# Recognition of a HEPN domain-containing protein by a minibinder

A helical protein surface that mixes glycines and nonpolar side chains with charged groups poses a double problem. A partner must fit closely enough to displace water, yet compensate any charge it covers. Here the surface belongs to a bacterial HEPN domain-containing protein, and the partner is a 67-residue minibinder that meets it mainly through helices 1 and 4.

Target sequence: MKDYTRKLLDKAMDTIESAGILLDHGKTDAAAGRAYYALFYVAEALLNEKGFQYSKHGDVIGAYGREFSKTKLLDQRFHRWLISGFDTRQMGDYLVDTNIEAALVSSMILQAREFLEAAREYLNKQATSQ

Starting binder: QLTADQVARKALLELMDKNGDEVPFEEYKAALRELAKDSPEASKRVEEVLAKAKDVYEAFDLLMKGV

Structure prediction before any mutation:
């Protein structure tokens, strides 16, 4: 595993923990943003192991879909969670009258944990299969 | 409130959740048009995307472009 990949996965875990703290304090919009970024860091980590880096969110999510979801290397739900997480965060950042439901953010945090676990398992298997 | 791209993405996510990628893309096109029909802006965006996309992943990619 490349050093930057490991840093991205560690960052994802730290970001999940921050999302939980924000949610516990009723900061649901901010917590949603953190939960999305945790998903995003996991996707970047997986792509970095393939030698792919992108500057735009859409490029990361699109490349993830092509490299891991379309290929069935990882469950398709993770790609859907990246897309839905992006849109949920957009609502919290730009819509002053929208309050993201706490239950939705709670599920996003669980999704981010599940994606992180799946990514660590995938990358561990790749290391042991060579 | 929601943008045309957000409406189209939400519709396509719902279809993917229910059907996976085993359904022929032509069936996704019909269903996506039906879900977007009540929003003229979303319908226009859906037609632009479906004119270019060859599968659901390309459709998502186009709906995420520039963000």
């Amino acid at each position: 595993m490349k050093d930057y990949t490991r840093k991205l996965l560690d960052k994802a875990m730290d970001t999940i923990e921050s999302a939980g703290i924000l949610l516990d304090h009723g900061k649901t919009d901010a917590a949603a943003g953190r939960a999305y970024y945790a998903l995003f860091y996991v996707a970047e980590a997986l792509l970095n192991e393939k030698g792919f880096q992108y500057s735009k969110h859409g490029d990361v999510i699109g490349a993830y879909g092509r490299e891991f979801s379309k290929t069935k290397l990882l469950d398709q739900r993770f790609h859907r969670w990246l897309i839905s997480g992006f849109d949920t965060r957009q609502m919290g950042d730009y819509l002053v009258d929208t309050n993201i439901e706490a239950a939705l953010v709670s599920s996003m945090i669980l999704q981010a944990r599940e994606f992180l676990e799946a990514a660590r398992e995938y990358l561990n298997k790749q290391a042991t299969s060579q | 409130q929601l943008t045309a791209d957000q409406v189209a993405r939400k519709a396509l996510l719902e279809l993917m959740d229910k059907n996976g990628d085993e359904v022929p893309f032509e069936e996704y096109k019909a269903a996506l048009r039906e879900l977007a029909k009540d929003s003229p802006e979303a319908s226009k965006r859906v037609e632009e995307v479906l004119a270019k996309a060859k599968d659901v992943y390309e459709a998502f990619d186009l709906l995420m472009k520039g963000v």

Every complex described is a computed model, and every outcome a prediction rather than a measurement. Each mutant is made from the running best, initially the starting binder.

1. The first mutant combines R9M, Y57D and V67T. Binder R9 touches target I83 and pairs with D87, while binder Y57 covers target G65, S69, K70 and H79. Binder V67 meets target F86 and makes backbone hydrogen bonds to H57 and G58. The mutant is expected to be a much weaker binder. It cannot be placed reliably on the target, so its contacts offer no explanation.

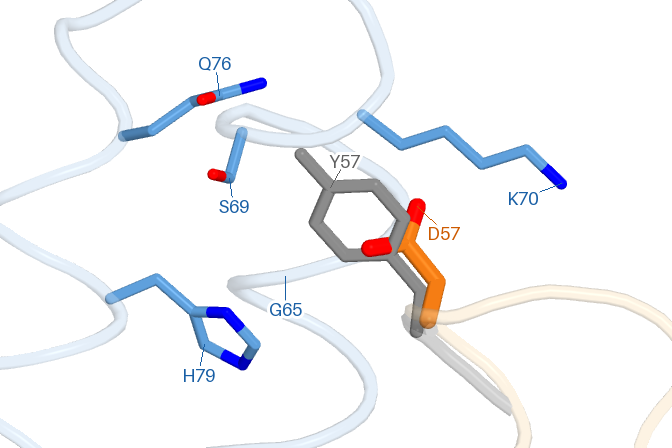
Y57D laid onto the earlier pose, with the old side chain gray, the new one orange, and target G65, S69, K70, Q76 and H79 blue. The close-ups each come from a single predicted structure, whose polar contacts are dashed; the description keeps to bonds found in a majority of the models.

2. L2I and Q6H change residues that graze the target, at M91 and at D87 and Q90 respectively, while R9Y replaces the arginine paired with target D87. A much weaker binder is expected. Binder I2 and H6 reach target M91, and H6 and Y9 hydrogen-bond to target D87. These bonds may substitute poorly for arginine, even though binder K10 now supplies a salt bridge.

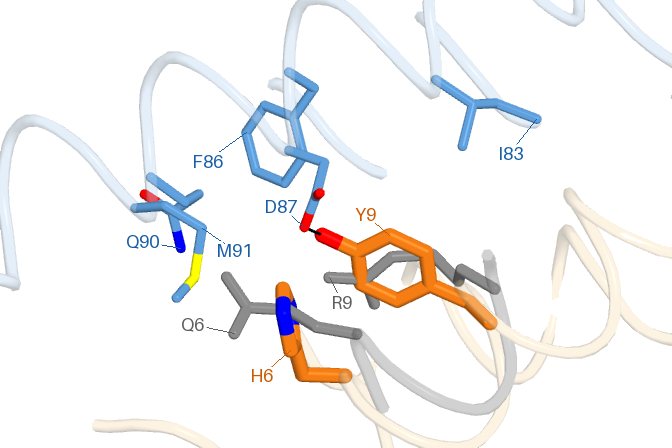
R9Y and Q6H beside target I83, F86, D87, Q90 and M91.

3. Q6H, near target D87, returns with V67A, which shortens the valine resting on target F86. This mutant is expected to be a weaker binder. Binder H6 contacts target D87 and M91, and A67 still meets target F86 but loses its backbone hydrogen bonds. Either replacement could be responsible.

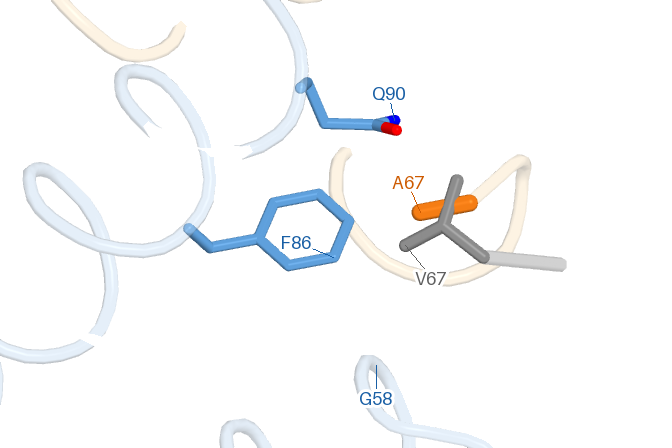
V67A with target G58, F86 and Q90.

4. L2Y, R9H and Y57D alter the light contact with target M91, the salt bridge to D87 and the ring over G65 and H79. The result is expected to be a far weaker binder. Binder Y2 finds no steady partner, H9 hydrogen-bonds to target D87 and Q90, and D57 pairs with target K70. The new polar contacts apparently cannot repay what is lost with the arginine and tyrosine.

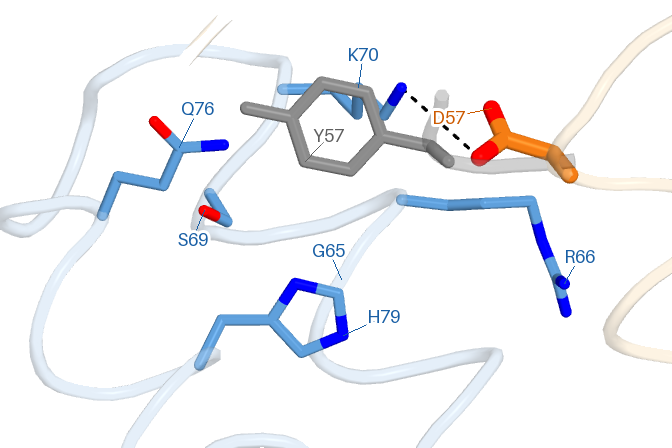
Y57D among target G65, R66, S69, K70 and H79.

5. G20T replaces a loop glycine that brushes target Q76, and Y57H puts a smaller ring at the position spanning target G65 and H79. The expectation is a much weaker binder. Binder H57 hydrogen-bonds to target S69 and the K70 backbone but no longer reaches H79. That shorter reach may matter, although binder T20, which has no steady contact, could also strain its loop.

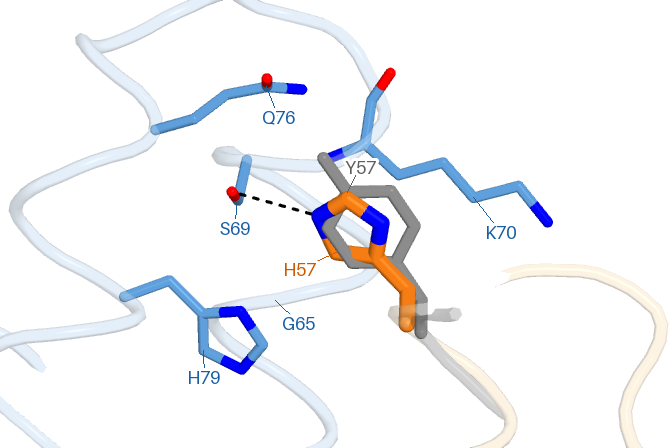
Y57H facing target G65, S69, K70 and H79.

6. D21H replaces a loop aspartate bonded to target K72 and Q76. With it come M64S and V67F, both at residues touching target G58 and F86. This mutant is expected to be a stronger binder and becomes the running best. Binder H21 lies against target Q76, R77 and R80, whereas S64 keeps only target G58 and F67 makes glancing contacts. The pose shifts, bringing binder R9, L12 and F60 onto target F86, I83 and I61 respectively. The gain may come from this reseating as a whole.

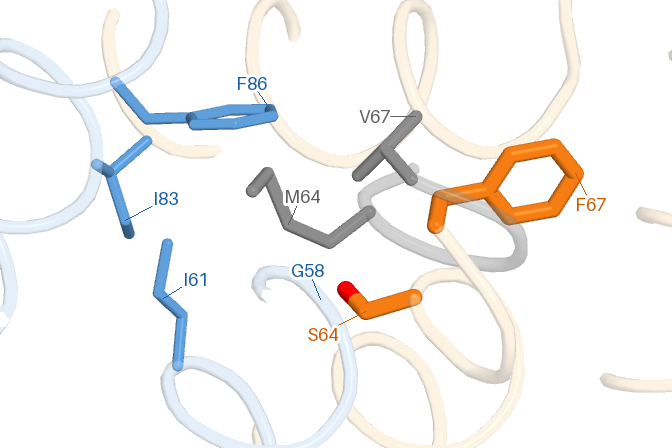
V67F and M64S near target G58, I61, I83 and F86.

7. L12Y enlarges a helix 1 residue touching target I83. S64M and F67V restore the original residues where serine meets target G58 and phenylalanine skims F86. A stronger binder is expected, so the running best now differs from the start by D21H and L12Y. Binder Y12 retains target I83 and adds packing and a hydrogen bond with H79, while M64 and V67 settle against target I61 and F86. Fuller coverage of this largely nonpolar patch is a plausible reason.

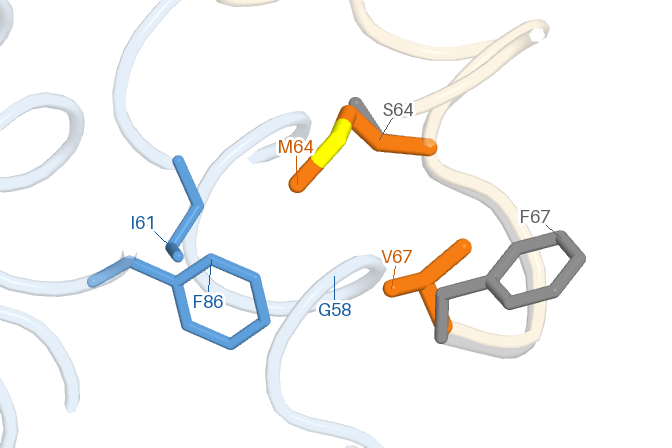
F67V and S64M with target G58, I61 and F86.

8. L13D puts a charge where leucine lies against target R80, I83 and S84. D17W removes a salt bridge to target R80, and Y57N removes the ring beside target H79. The mutant is expected to be a far weaker binder. No dependable pose emerges, though the cost of burying an aspartate is one possible contributor.

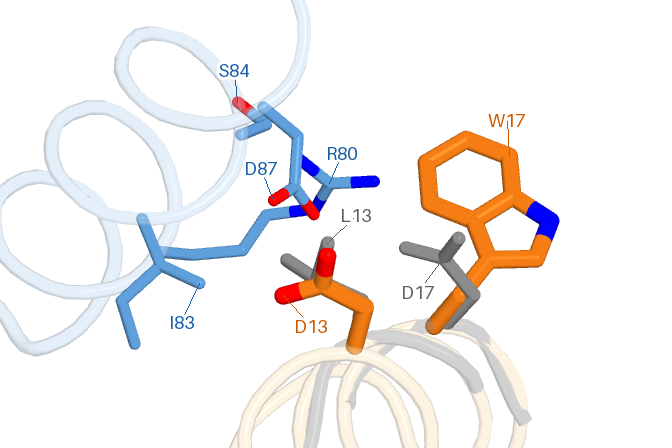
L13D and D17W laid onto the earlier pose, with target R80, I83, S84 and D87.

9. M16F changes a helix 1 methionine touching target R80, and D61E lengthens a helix 4 acid that meets target G62 and pairs with R66. The result is expected to be a stronger binder, and both replacements enter the running best. Binder F16 spreads across target Q76, R77 and R80, while E61 keeps its salt bridge and also lies along target R66. Both probably exploit the hydrocarbon stems of long polar side chains, but their shares cannot be separated.

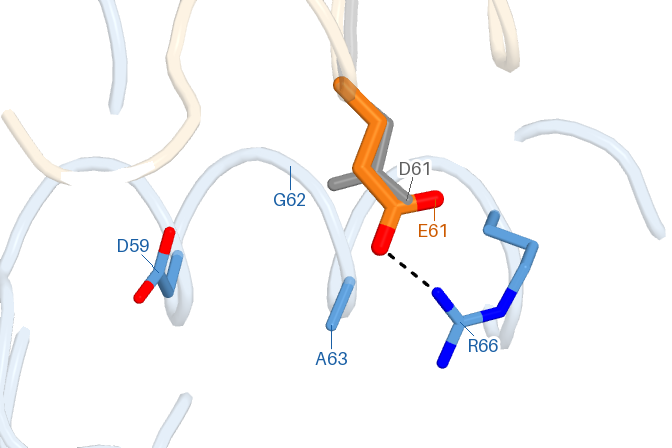
D61E beside target D59, G62, A63 and R66.

10. A11G alters a helix 1 residue with no steady target contact, and E61Y replaces the partner of target R66. Together they are expected to give a much weaker binder. Binder Y61 touches target D59, G62 and A63, but the salt bridge is gone, and binder R9 and Y12 lose some earlier contacts. The missing charge may be responsible, or glycine may loosen the helix.

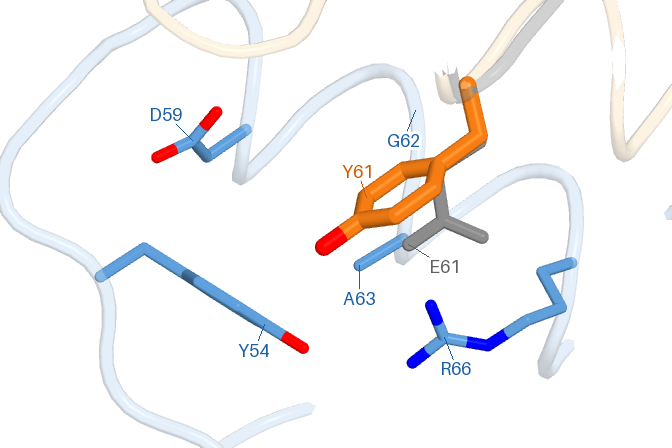
E61Y with target Y54, D59, G62, A63 and R66.

11. F16Y adds a hydroxyl to the ring over target Q76, R77 and R80. F60T shrinks the side chain covering target I61, G62, H79 and I83, and G66R replaces a glycine whose backbone bonds to target D59. A far weaker binder is expected. In a shifted pose, binder Y16 hydrogen-bonds to target S69 and H79, but binder T60 and R66 have no steady contacts and R9 loses its salt bridge. Removing the central ring plausibly unseats the interface.

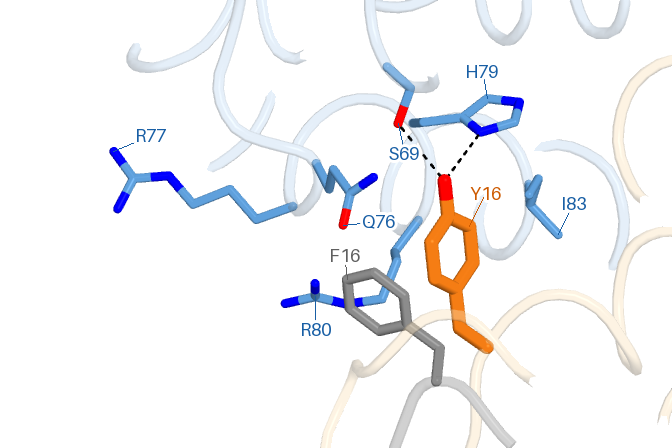
F16Y among target S69, Q76, R77, H79, R80 and I83.

12. R9T shortens the arginine touching target I83, F86 and D87, and L13H replaces the leucine against target R80, I83 and S84. This mutant is expected to be a weaker binder. Binder T9 keeps target I83 but loses F86 and offers D87 only a hydrogen bond. Binder H13 retains the leucine's neighbours and hydrogen-bonds to target R80, so the lost charge and reach at position 9 seem the likelier cause.

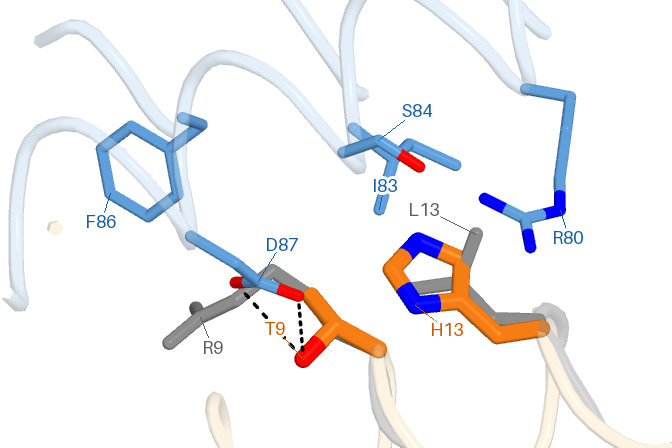
L13H and R9T facing target R80, I83, S84, F86 and D87.

13. F16N and Y57N substitute small amides for the rings that flank target Q76 and reach R80 and H79 respectively. The expected result is a much weaker binder. The pose moves, binder N16 holds no steady contact, and N57 only grazes target H79. Asparagine probably offers too little surface to stand in for these rings.

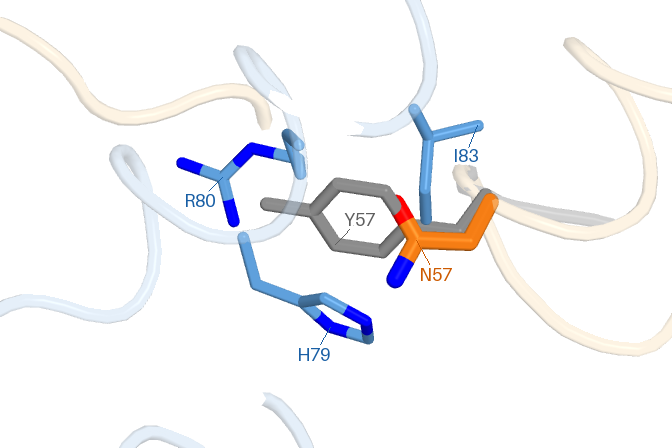
Y57N with the old binder laid onto the new pose, near target H79, R80 and I83.

14. Y12F removes the hydroxyl from the ring against target H79 and I83. H21G deletes a side chain touching target R77, and K65S shortens one that brushes target D59. The mutant is expected to be a comparable binder, and the running best stands. Binder F12 keeps the tyrosine's contacts, suggesting that the hydroxyl is dispensable. New bonds from binder S65 to target D59 and from binder E22 to target K72 may offset the loss of the histidine.

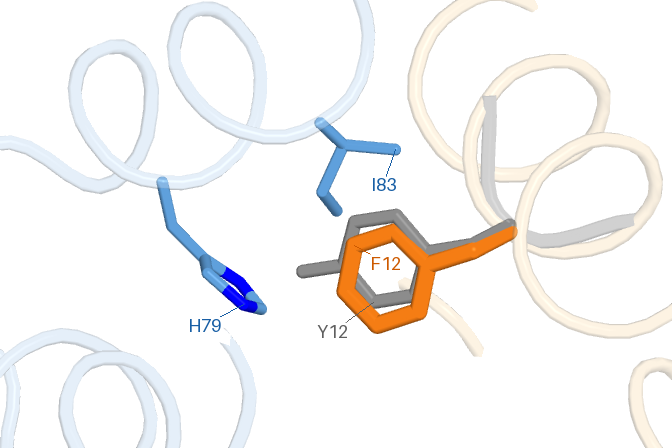
Y12F against target H79 and I83.

15. D17T replaces the acid paired with target R80, Y57D the ring over target G65, and F60W the ring between target I61, H79 and I83. A much weaker binder is expected. Binder T17 scarcely reaches target R80, D57 pairs with target K70, and W60 hydrogen-bonds to the target G58 backbone. Neither helix 4 replacement covers target H79, which may outweigh the new polar bonds.

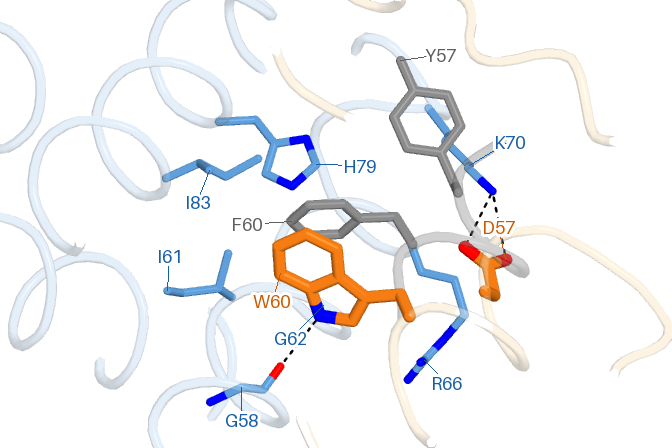
F60W and Y57D with target G58, I61, G62, K70, H79 and I83.

16. D55S removes a loop salt bridge to target K70, while Y57A and F60Y change the helix 4 rings that share target H79. This combination is expected to be a far weaker binder. Binder S55 and A57 lack steady contacts, and Y60 retains only target I83. The smaller side chains probably leave this edge of the interface unsupported.

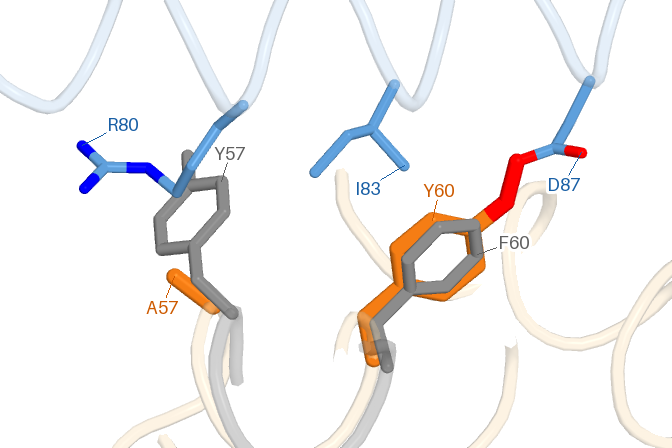
F60Y and Y57A with the old binder laid onto the new pose, beside target R80, I83 and D87.

The best design overall is mutant 9, carrying L12Y, M16F, D21H and D61E. It is expected to be a much stronger binder than the start, and its interface is modelled with confidence.

Final binder: QLTADQVARKAYLELFDKNGHEVPFEEYKAALRELAKDSPEASKRVEEVLAKAKDVYEAFELLMKGV

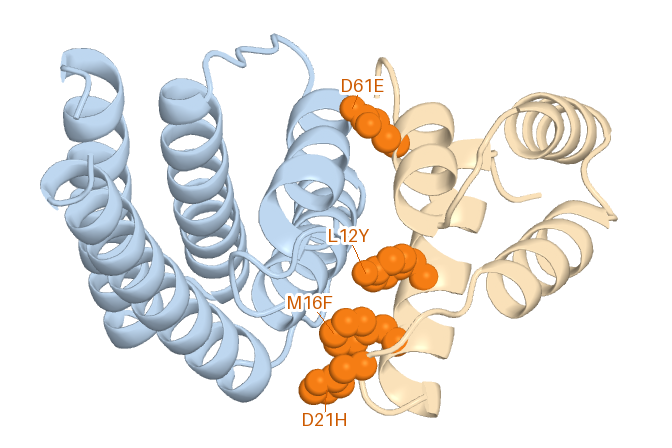
The final complex, with the target pale blue, the binder pale orange and the side chains that differ from the start as orange spheres.

Because replacements always come in groups, preferences at single positions are inferences. The predictions favor an aromatic and aliphatic core around target H79 and I83, built from binder Y57, F60, L13 and tyrosine or phenylalanine at 12. Binder F16 extends it across target Q76, R77 and R80. Around this core they favor complementary charges, with binder R9, D17, D55 and E61 facing target D87, R80, K70 and R66 respectively. Binder positions 21, 64 and 65 appear more tolerant. The predictions disfavor shrinking the rings at binder 57 and 60, making 13 polar, or removing the charges at 9 and 61, even when new hydrogen bonds form in exchange.